# Nanobody design against a Wellingtonvirus ParB/Sulfiredoxin domain-containing protein

Target sequence: MSQSELAAYAESYRSDNNDGSEFFFPAHEGHWEERVLHPSDFSDLWSTSAEAREYLEAEIRMRVKDELPHADFVDMLRHGVKCAVIATCINGRYRLWDGHHRVATAIIRNEPITAVVGYRCLSQVI

Starting nanobody sequence: QVQLVESGGGSVQAGGSLRLSCAASGRTDDIVALAWFRQAPGKERENVAVIYVEFDVTYYAESVKGRFTISRDNAKNTVYLQMNSLKPEDTAVYYCAAYLLSTLKSFRPENVAYWGQGTQVTVSS

Co-folded model of the target and the binder:
């Protein structure tokens, strides 16, 4: 995908999990690339398999309580993550715009995951 | 096909305890959750407890919370229901149930893929 295609794709997810930090910049202000990331890249979110599992279990409990679909969480855990996540990276630290369930699953399975990753490199693009 | 076989039912005085077991056999690969239901005479079958195969997540009906515990043996495809502080209102036929990945929407009885034959629990005053 082209730079503009990746940025447009990522922009549609910018608001979903926006925490107000510098990681959530307008997508056109970043350089985007497709990457393979590893569980250790997301240690700021969950540093252990147990933490990632606790996150998924809490999400399932909420979905069960509200009678919402949740079979996809079981499917991912059994069969692996198939869809890329969306993240930004600043100084080697990552924040997810989309894909928290997928990253938690990848950490539990100890497997790499594909990602569309944005870098705010205005100082590099003079 | 999946077969579910319950055991452990019986009679007990109010305040007593029973432990039910349900062994799943056959083509169990697609089972994602196991459950206990119960049906008292003249009443609809109701969900009592659910446990997921892949997660340490359980669900309990409000009427049994704090008294019943669902658990699973990882190696044997066996689910248990520990029933403590039993009341006469717990008297019912208890059914083991299995949910498949393909049909799981909610824990209503119509979404159950396989039922056991049932085991009677009777709690006397």

The target was a ParB/Sulfiredoxin domain-containing protein from Wellingtonvirus, possibly one domain of it. The site comprised a helical stretch from R53 to V64, a loop from E67 to H70, and a second helical stretch from A71 to H79. It offered a hydrophobic surface, including I60, V64, V74 and L77, bordered by charged residues such as E57, R61 and R78. All structures and binding effects described here were computed, and only experiments could confirm them.

The nanobody had 125 residues, numbered sequentially and not by an antibody scheme. Its CDR2 lay along the target's first helix and reached H70 and R78, CDR1 met V74 and R78, and CDR3 contributed L101 and F107. Each mutant was built on and compared with the best design so far, called the reference. Mutations always refer to the nanobody.

## 1. L104S

Here L104S lowered predicted binding. In the starting design, L104 of CDR3 only brushed the target's H70 and A71. The mutant could not be placed on the target with confidence, so the serine's contacts were unknown. Even light hydrophobic cover at this edge may have been useful, though so faint a contact was a thin explanation. The starting design remained the reference.

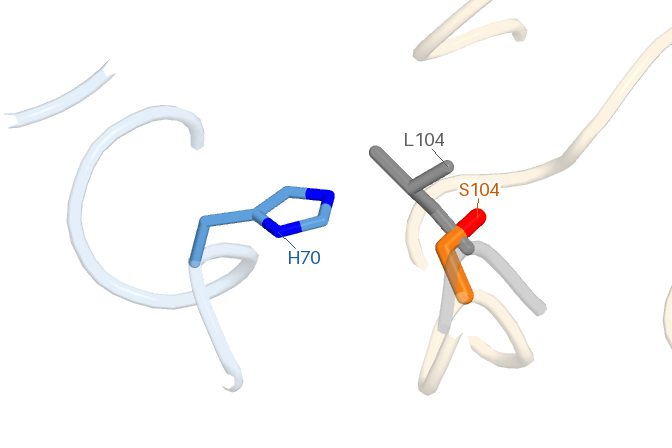
L104S beside target H70, with the old side chain in gray, the new one in orange and target residues in blue, as in all close-ups. Here and below, any dashes link polar atoms that lie close in one sampled model; some don't hold up in repeat predictions, and the text doesn't count them.

## 2. E54F and D56N

The CDR2 pair E54F and D56N was flagged for a predicted affinity loss. E54 had packed against the target's R78, formed a salt bridge with it, and made a backbone hydrogen bond to target R53. D56 had made backbone hydrogen bonds to target E57 and R61.

The mutant had no reliable bound structure. Phenylalanine removed the charge needed for the salt bridge and added a rigid ring, while asparagine kept roughly the shape of aspartate. That made E54F the likelier culprit, but this mutant could not separate the two. Neither was kept.

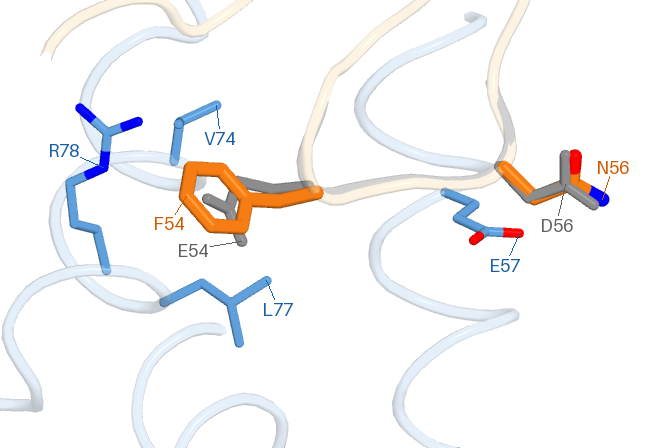
E54F and D56N with target E57, V74, L77 and R78.

## 3. E54L, D56N and K105R

According to the model, E54L, D56N and K105R together likely enhanced binding. L54 gave up the salt bridge but still packed against the target's R78, kept the backbone bond to R53, and now reached L77. Leucine plausibly suited both L77 and the nonpolar part of the arginine side chain. N56 retained the backbone bonds to target E57 and R61 while removing a negative charge near E57. In CDR3, K105 had made no lasting contact, whereas R105 grazed the target's E67 and H70.

Elsewhere, the nanobody's V32, V53 and L101 gained packing on target A71, V74 and D72, respectively. Its Y52 lost contact with V64, and L101 with V74. No single mutation could take the credit, but the salt bridge appeared dispensable, and the contrast with mutant 2 suggested that leucine fitted position 54 better than phenylalanine. This mutant became the reference.

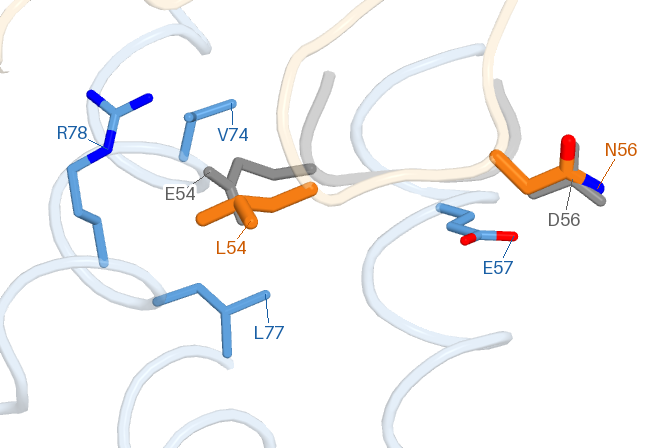
E54L and D56N with target E57, V74, L77 and R78.

## 4. Y52F

Y52F was a large loss for predicted binding. In the reference, Y52 of CDR2 packed against the target's I60 and H70 and hydrogen-bonded to H70. Phenylalanine kept the ring and lacked only the hydroxyl, yet the model found no convincing placement for the mutant. The hydrogen bond probably helped fix CDR2 against the target's loop. The reference kept its tyrosine.

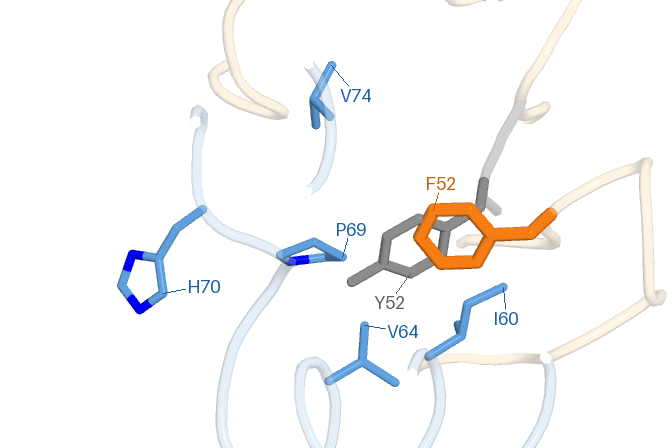
Y52F with target I60, V64, P69, H70 and V74.

## 5. Y52M

The modelled interaction of the Y52M mutant was far weaker than that of the reference, and its binding position was uncertain. Methionine offered a flexible hydrophobic chain, but neither the flat ring that had rested on target I60 and H70 nor the hydroxyl. Together with Y52F, this suggested that hydrophobicity alone was insufficient here. The mutation was dropped.

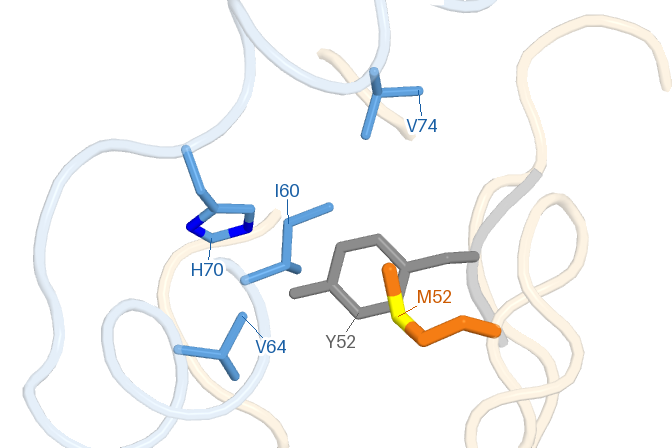
Y52M with target I60, V64, H70 and V74.

## 6. D29L and F55I

Here D29L and F55I kept predicted binding about steady. In CDR1, L29 preserved the backbone hydrogen bond to target R78, as might be expected of a main-chain contact. In CDR2, F55 had packed against the target's L56, E57, I60, F73, V74 and L77. The smaller isoleucine no longer reached F73 or V74 but held the rest.

The nanobody's Y59 gained packing on target R61, S106 packed on E67, and R108 formed a salt bridge with E67. Meanwhile, its V53 and L101 lost their contacts with target V74 and D72, respectively. The gains may have offset the losses. The reference was unchanged.

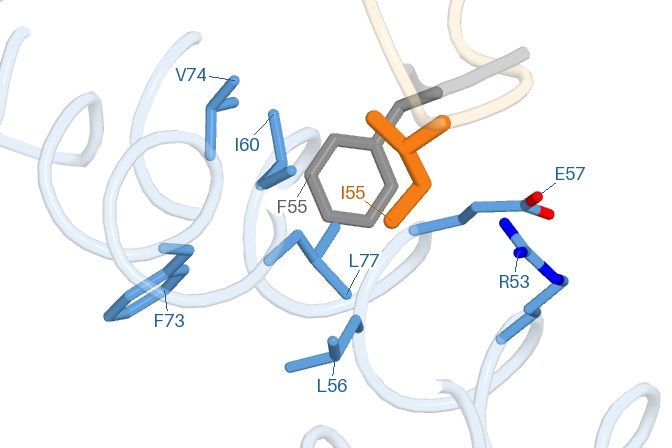
F55I with target R53, L56, E57, I60, F73, V74 and L77.

## 7. L54F, V57R and Y59K

L54F, V57R and Y59K were flagged for a large predicted affinity loss. These CDR2 positions had all supplied packing: L54 on the target's L77 and R78, V57 on its E57, I60 and R61, and Y59 on its V64. No dependable complex emerged. The mutant put positive charges against a partly hydrophobic helix face near target R61, and repeated the phenylalanine of mutant 2. Any of these could have contributed, and none was retained.

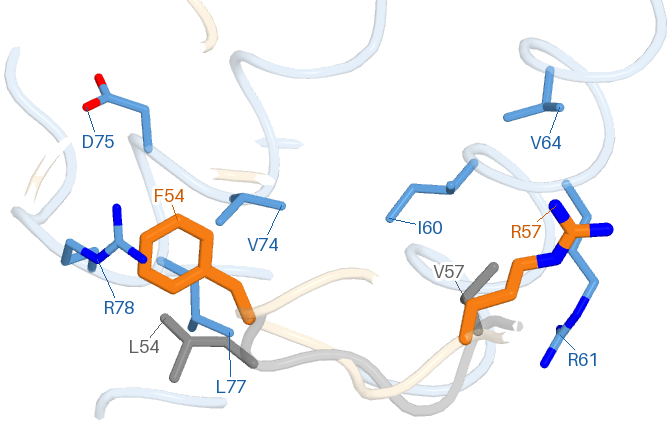
V57R and L54F, laid onto the earlier design's pose, with target I60, R61, V64, V74, D75, L77 and R78.

## 8. L34M and R108K

The model indicated that L34M and R108K likely enhanced binding. Neither position 34 in CDR1 nor position 108 in CDR3 touched the target consistently, before or after, so the contacts did not explain the gain. These conservative changes may have adjusted how the loops were supported. Both were carried into the new reference.

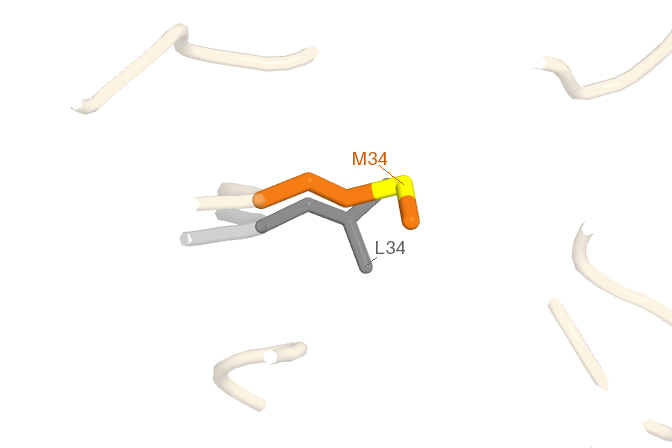
L34M, with no target residue close enough to be drawn.

## 9. Y52V, V57S and L101S

Y52V, V57S and L101S amounted to a large loss for computed binding. Y52 had engaged target I60 and H70, V57 had packed on target E57, I60 and R61, and L101 of CDR3 had covered target A71 and D75. The mutations removed the tyrosine's ring and hydroxyl and replaced the other hydrophobic side chains with small polar ones. The mutant's placement was unresolved. Given the earlier results, losing Y52 might have sufficed, so little could be concluded about the serines. The reference stood.

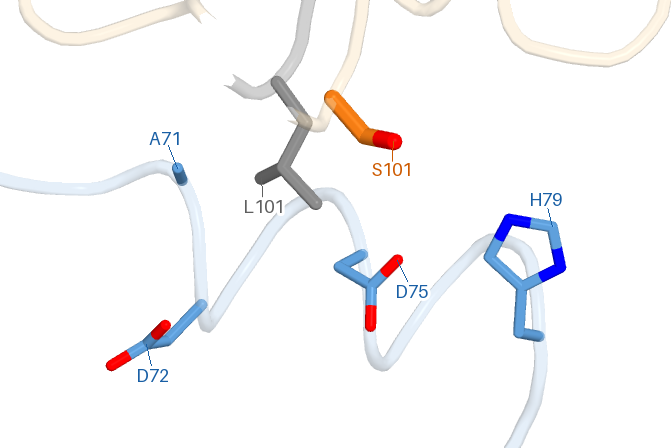
L101S with target A71, D72, D75 and H79.

## 10. Y52F

With Y52F, now made on the reference carrying M34 and K108, the predicted interaction lost much of its strength. Y52 had still packed on target I60 and H70 and hydrogen-bonded to H70, and again the mutant lacked a trustworthy bound structure. The same result in a second background strengthened the case for the hydroxyl, and Y52 stayed.

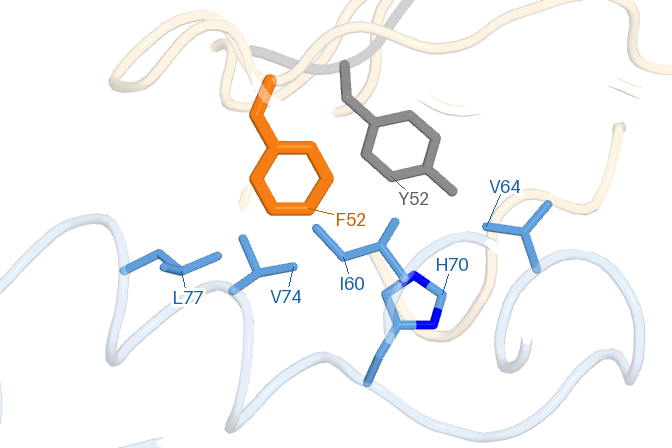
Y52F with target I60, V64, H70, V74 and L77.

## 11. I31W, F55W and N56D

Here I31W, F55W and N56D sharply lowered predicted binding. I31 of CDR1 had made a backbone hydrogen bond to target R78, F55 had sat between the two helical stretches, and N56 had made backbone bonds to target E57 and R61. The model could not settle on a binding position. Tryptophan may have been too large for the space around F55 or may have distorted CDR1, while aspartate restored a negative charge near target E57. The effects were inseparable, and the mutant was discarded.

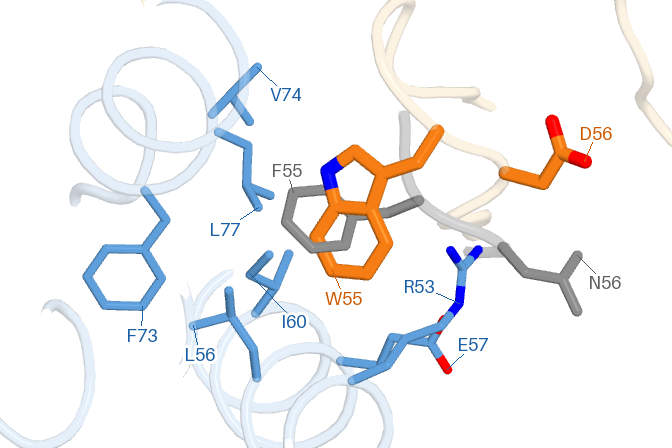
F55W and N56D with target R53, L56, E57, I60, F73, V74 and L77.

## 12. D30K, N56K and Y59L

D30K, N56K and Y59L drew a flag for a large computed affinity loss. Yet each position kept its contacts: K30 in CDR1 still skimmed target R78, K56 made the backbone bonds to target E57 and R61, and L59 packed on target V64. The nanobody's Y52 regained contact with V64, while F107 lost it.

Such small shifts hardly explained so large a drop. One possibility was repulsion between the new lysines and the target's R78 and R61. The reference did not change.

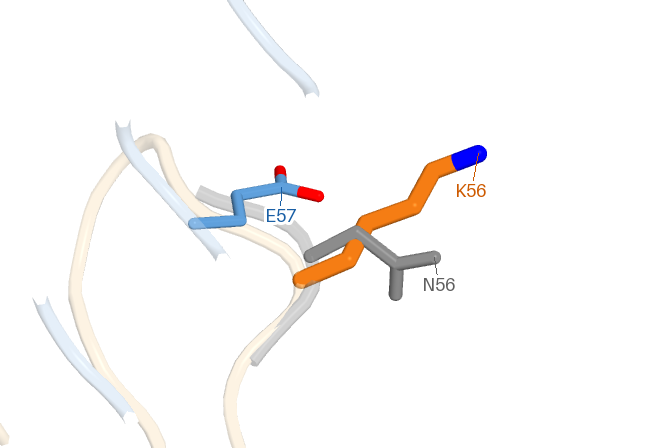
N56K with target E57.

## 13. A33V

From what the model showed, A33V likely diminished binding greatly. Neither alanine nor valine at this CDR1 position made a steady target contact, so any explanation was indirect. The bulkier, branched valine may have crowded nearby nanobody residues and displaced the binding loops. A33 was retained.

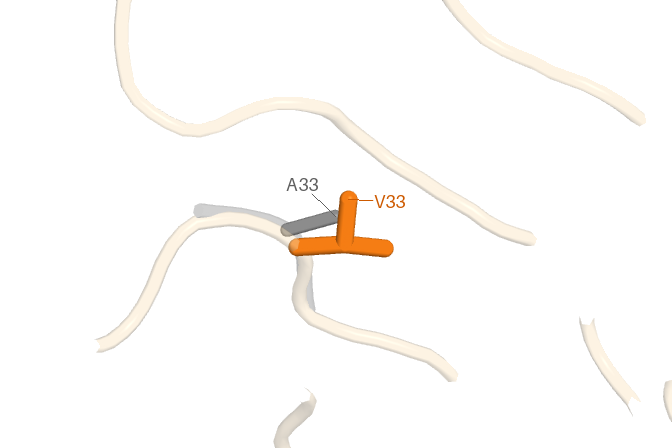
A33V, with no target residue close enough to be drawn.

## 14. I31Q, Y52H and Y59R

I31Q, Y52H and Y59R together were a large loss for predicted binding. Previously, I31 had bonded through the backbone to target R78, Y52 had engaged target I60 and H70, and Y59 had packed on target V64. The mutant's bound arrangement could not be established. Histidine can form hydrogen bonds but is shorter than tyrosine and may not have reached H70, and arginine brought charge to a hydrophobic contact. No individual effect was isolated, and the reference stood.

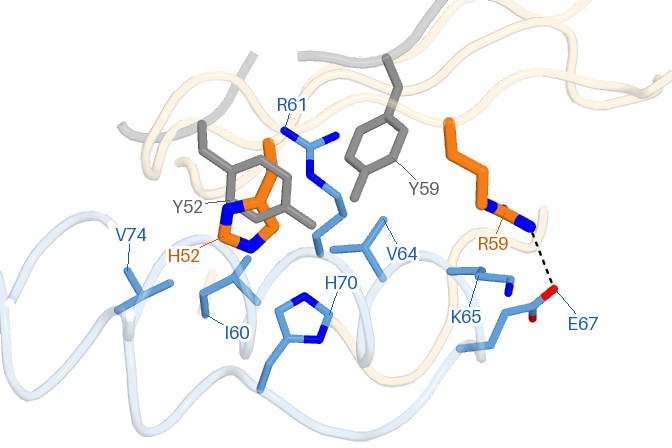
Y52H and Y59R with target I60, R61, V64, K65, E67, H70 and V74.

## 15. L100D

The modelled interaction of the L100D mutant gained strength over the reference. L100 in CDR3 had made no persistent target contact, and D100 only lightly touched target A71. The gain belonged to this mutation alone, but that contact did little to explain it. Aspartate may have favored a CDR3 shape that presented the neighboring residues better. This mutant became the reference.

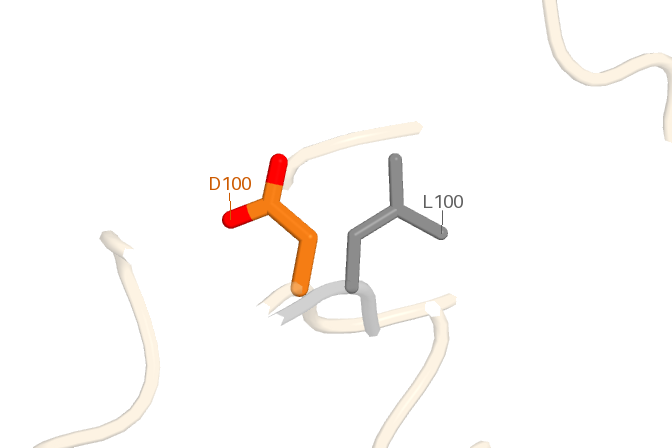
L100D, with no target residue close enough to be drawn.

## 16. T28S, Y52N and Y59H

Here T28S, Y52N and Y59H greatly lowered predicted binding, and no confident complex was obtained. T28 of CDR1 had only grazed target R78. Asparagine lacked the ring and reach with which Y52 had met target I60 and H70, and histidine offered target V64 a smaller, more polar surface than Y59 had. Y52N was the leading suspect, though it was not tested alone. None was kept.

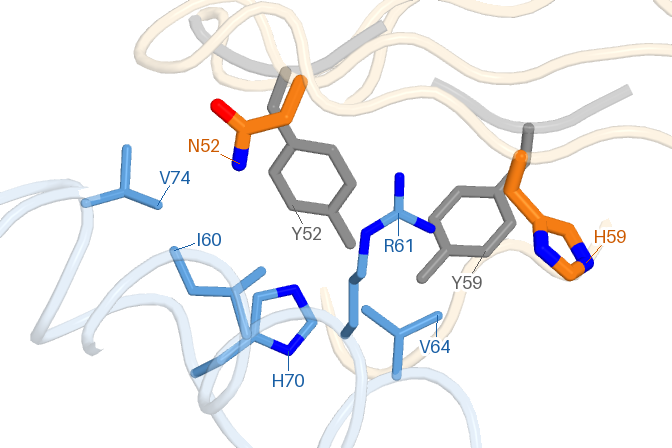
Y52N and Y59H with target I60, R61, V64, H70 and V74.

## The best design

The best design was mutant 15: QVQLVESGGGSVQAGGSLRLSCAASGRTDDIVAMAWFRQAPGKERENVAVIYVLFNVTYYAESVKGRFTISRDNAKNTVYLQMNSLKPEDTAVYYCAAYDLSTLRSFKPENVAYWGQGTQVTVSS

It carried L34M, E54L, D56N, L100D, K105R and R108K. Its predicted binding was far better than that of the starting design, and its interface was modelled with confidence.

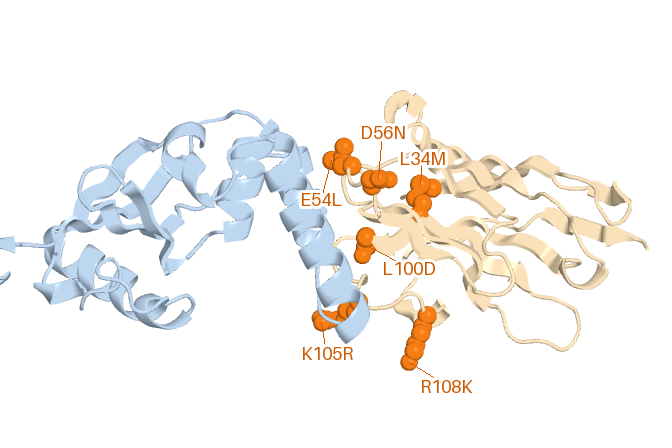
The whole final complex, with the target in pale blue, the nanobody in pale orange and the side chains that differ from the start as orange spheres.

## What the predictions favored for this target

The predictions favored a largely hydrophobic CDR2 anchored by Y52, which packed on target I60 and H70 and hydrogen-bonded to H70. Every mutant lacking this tyrosine fared far worse. The nanobody's F55 lay between the helices, where isoleucine was tolerated alongside D29L. Its L54 covered target L77 and R78, V57 lay against target I60 and R61, and Y59 covered target V64. Neutral N56 and the CDR1 residues D29 and I31 supplied backbone hydrogen bonds.

Around this core, the best design used nonpolar packing: V32 and V53 on target V74, L101 on A71 and D75, L104 on H70, and F107 on V64. Its R105 rested on target P69. Away from the main contacts, the predictions preferred a small A33, D100, and the pair M34 and K108.

The clearest changes to avoid were replacing Y52, enlarging A33 to valine and exchanging L104 for serine. Phenylalanine at 54, tryptophan at 31 or 55, and positive charges at 30, 56, 57 or 59 appeared only in combinations predicted to bind worse, so the case against each was less certain.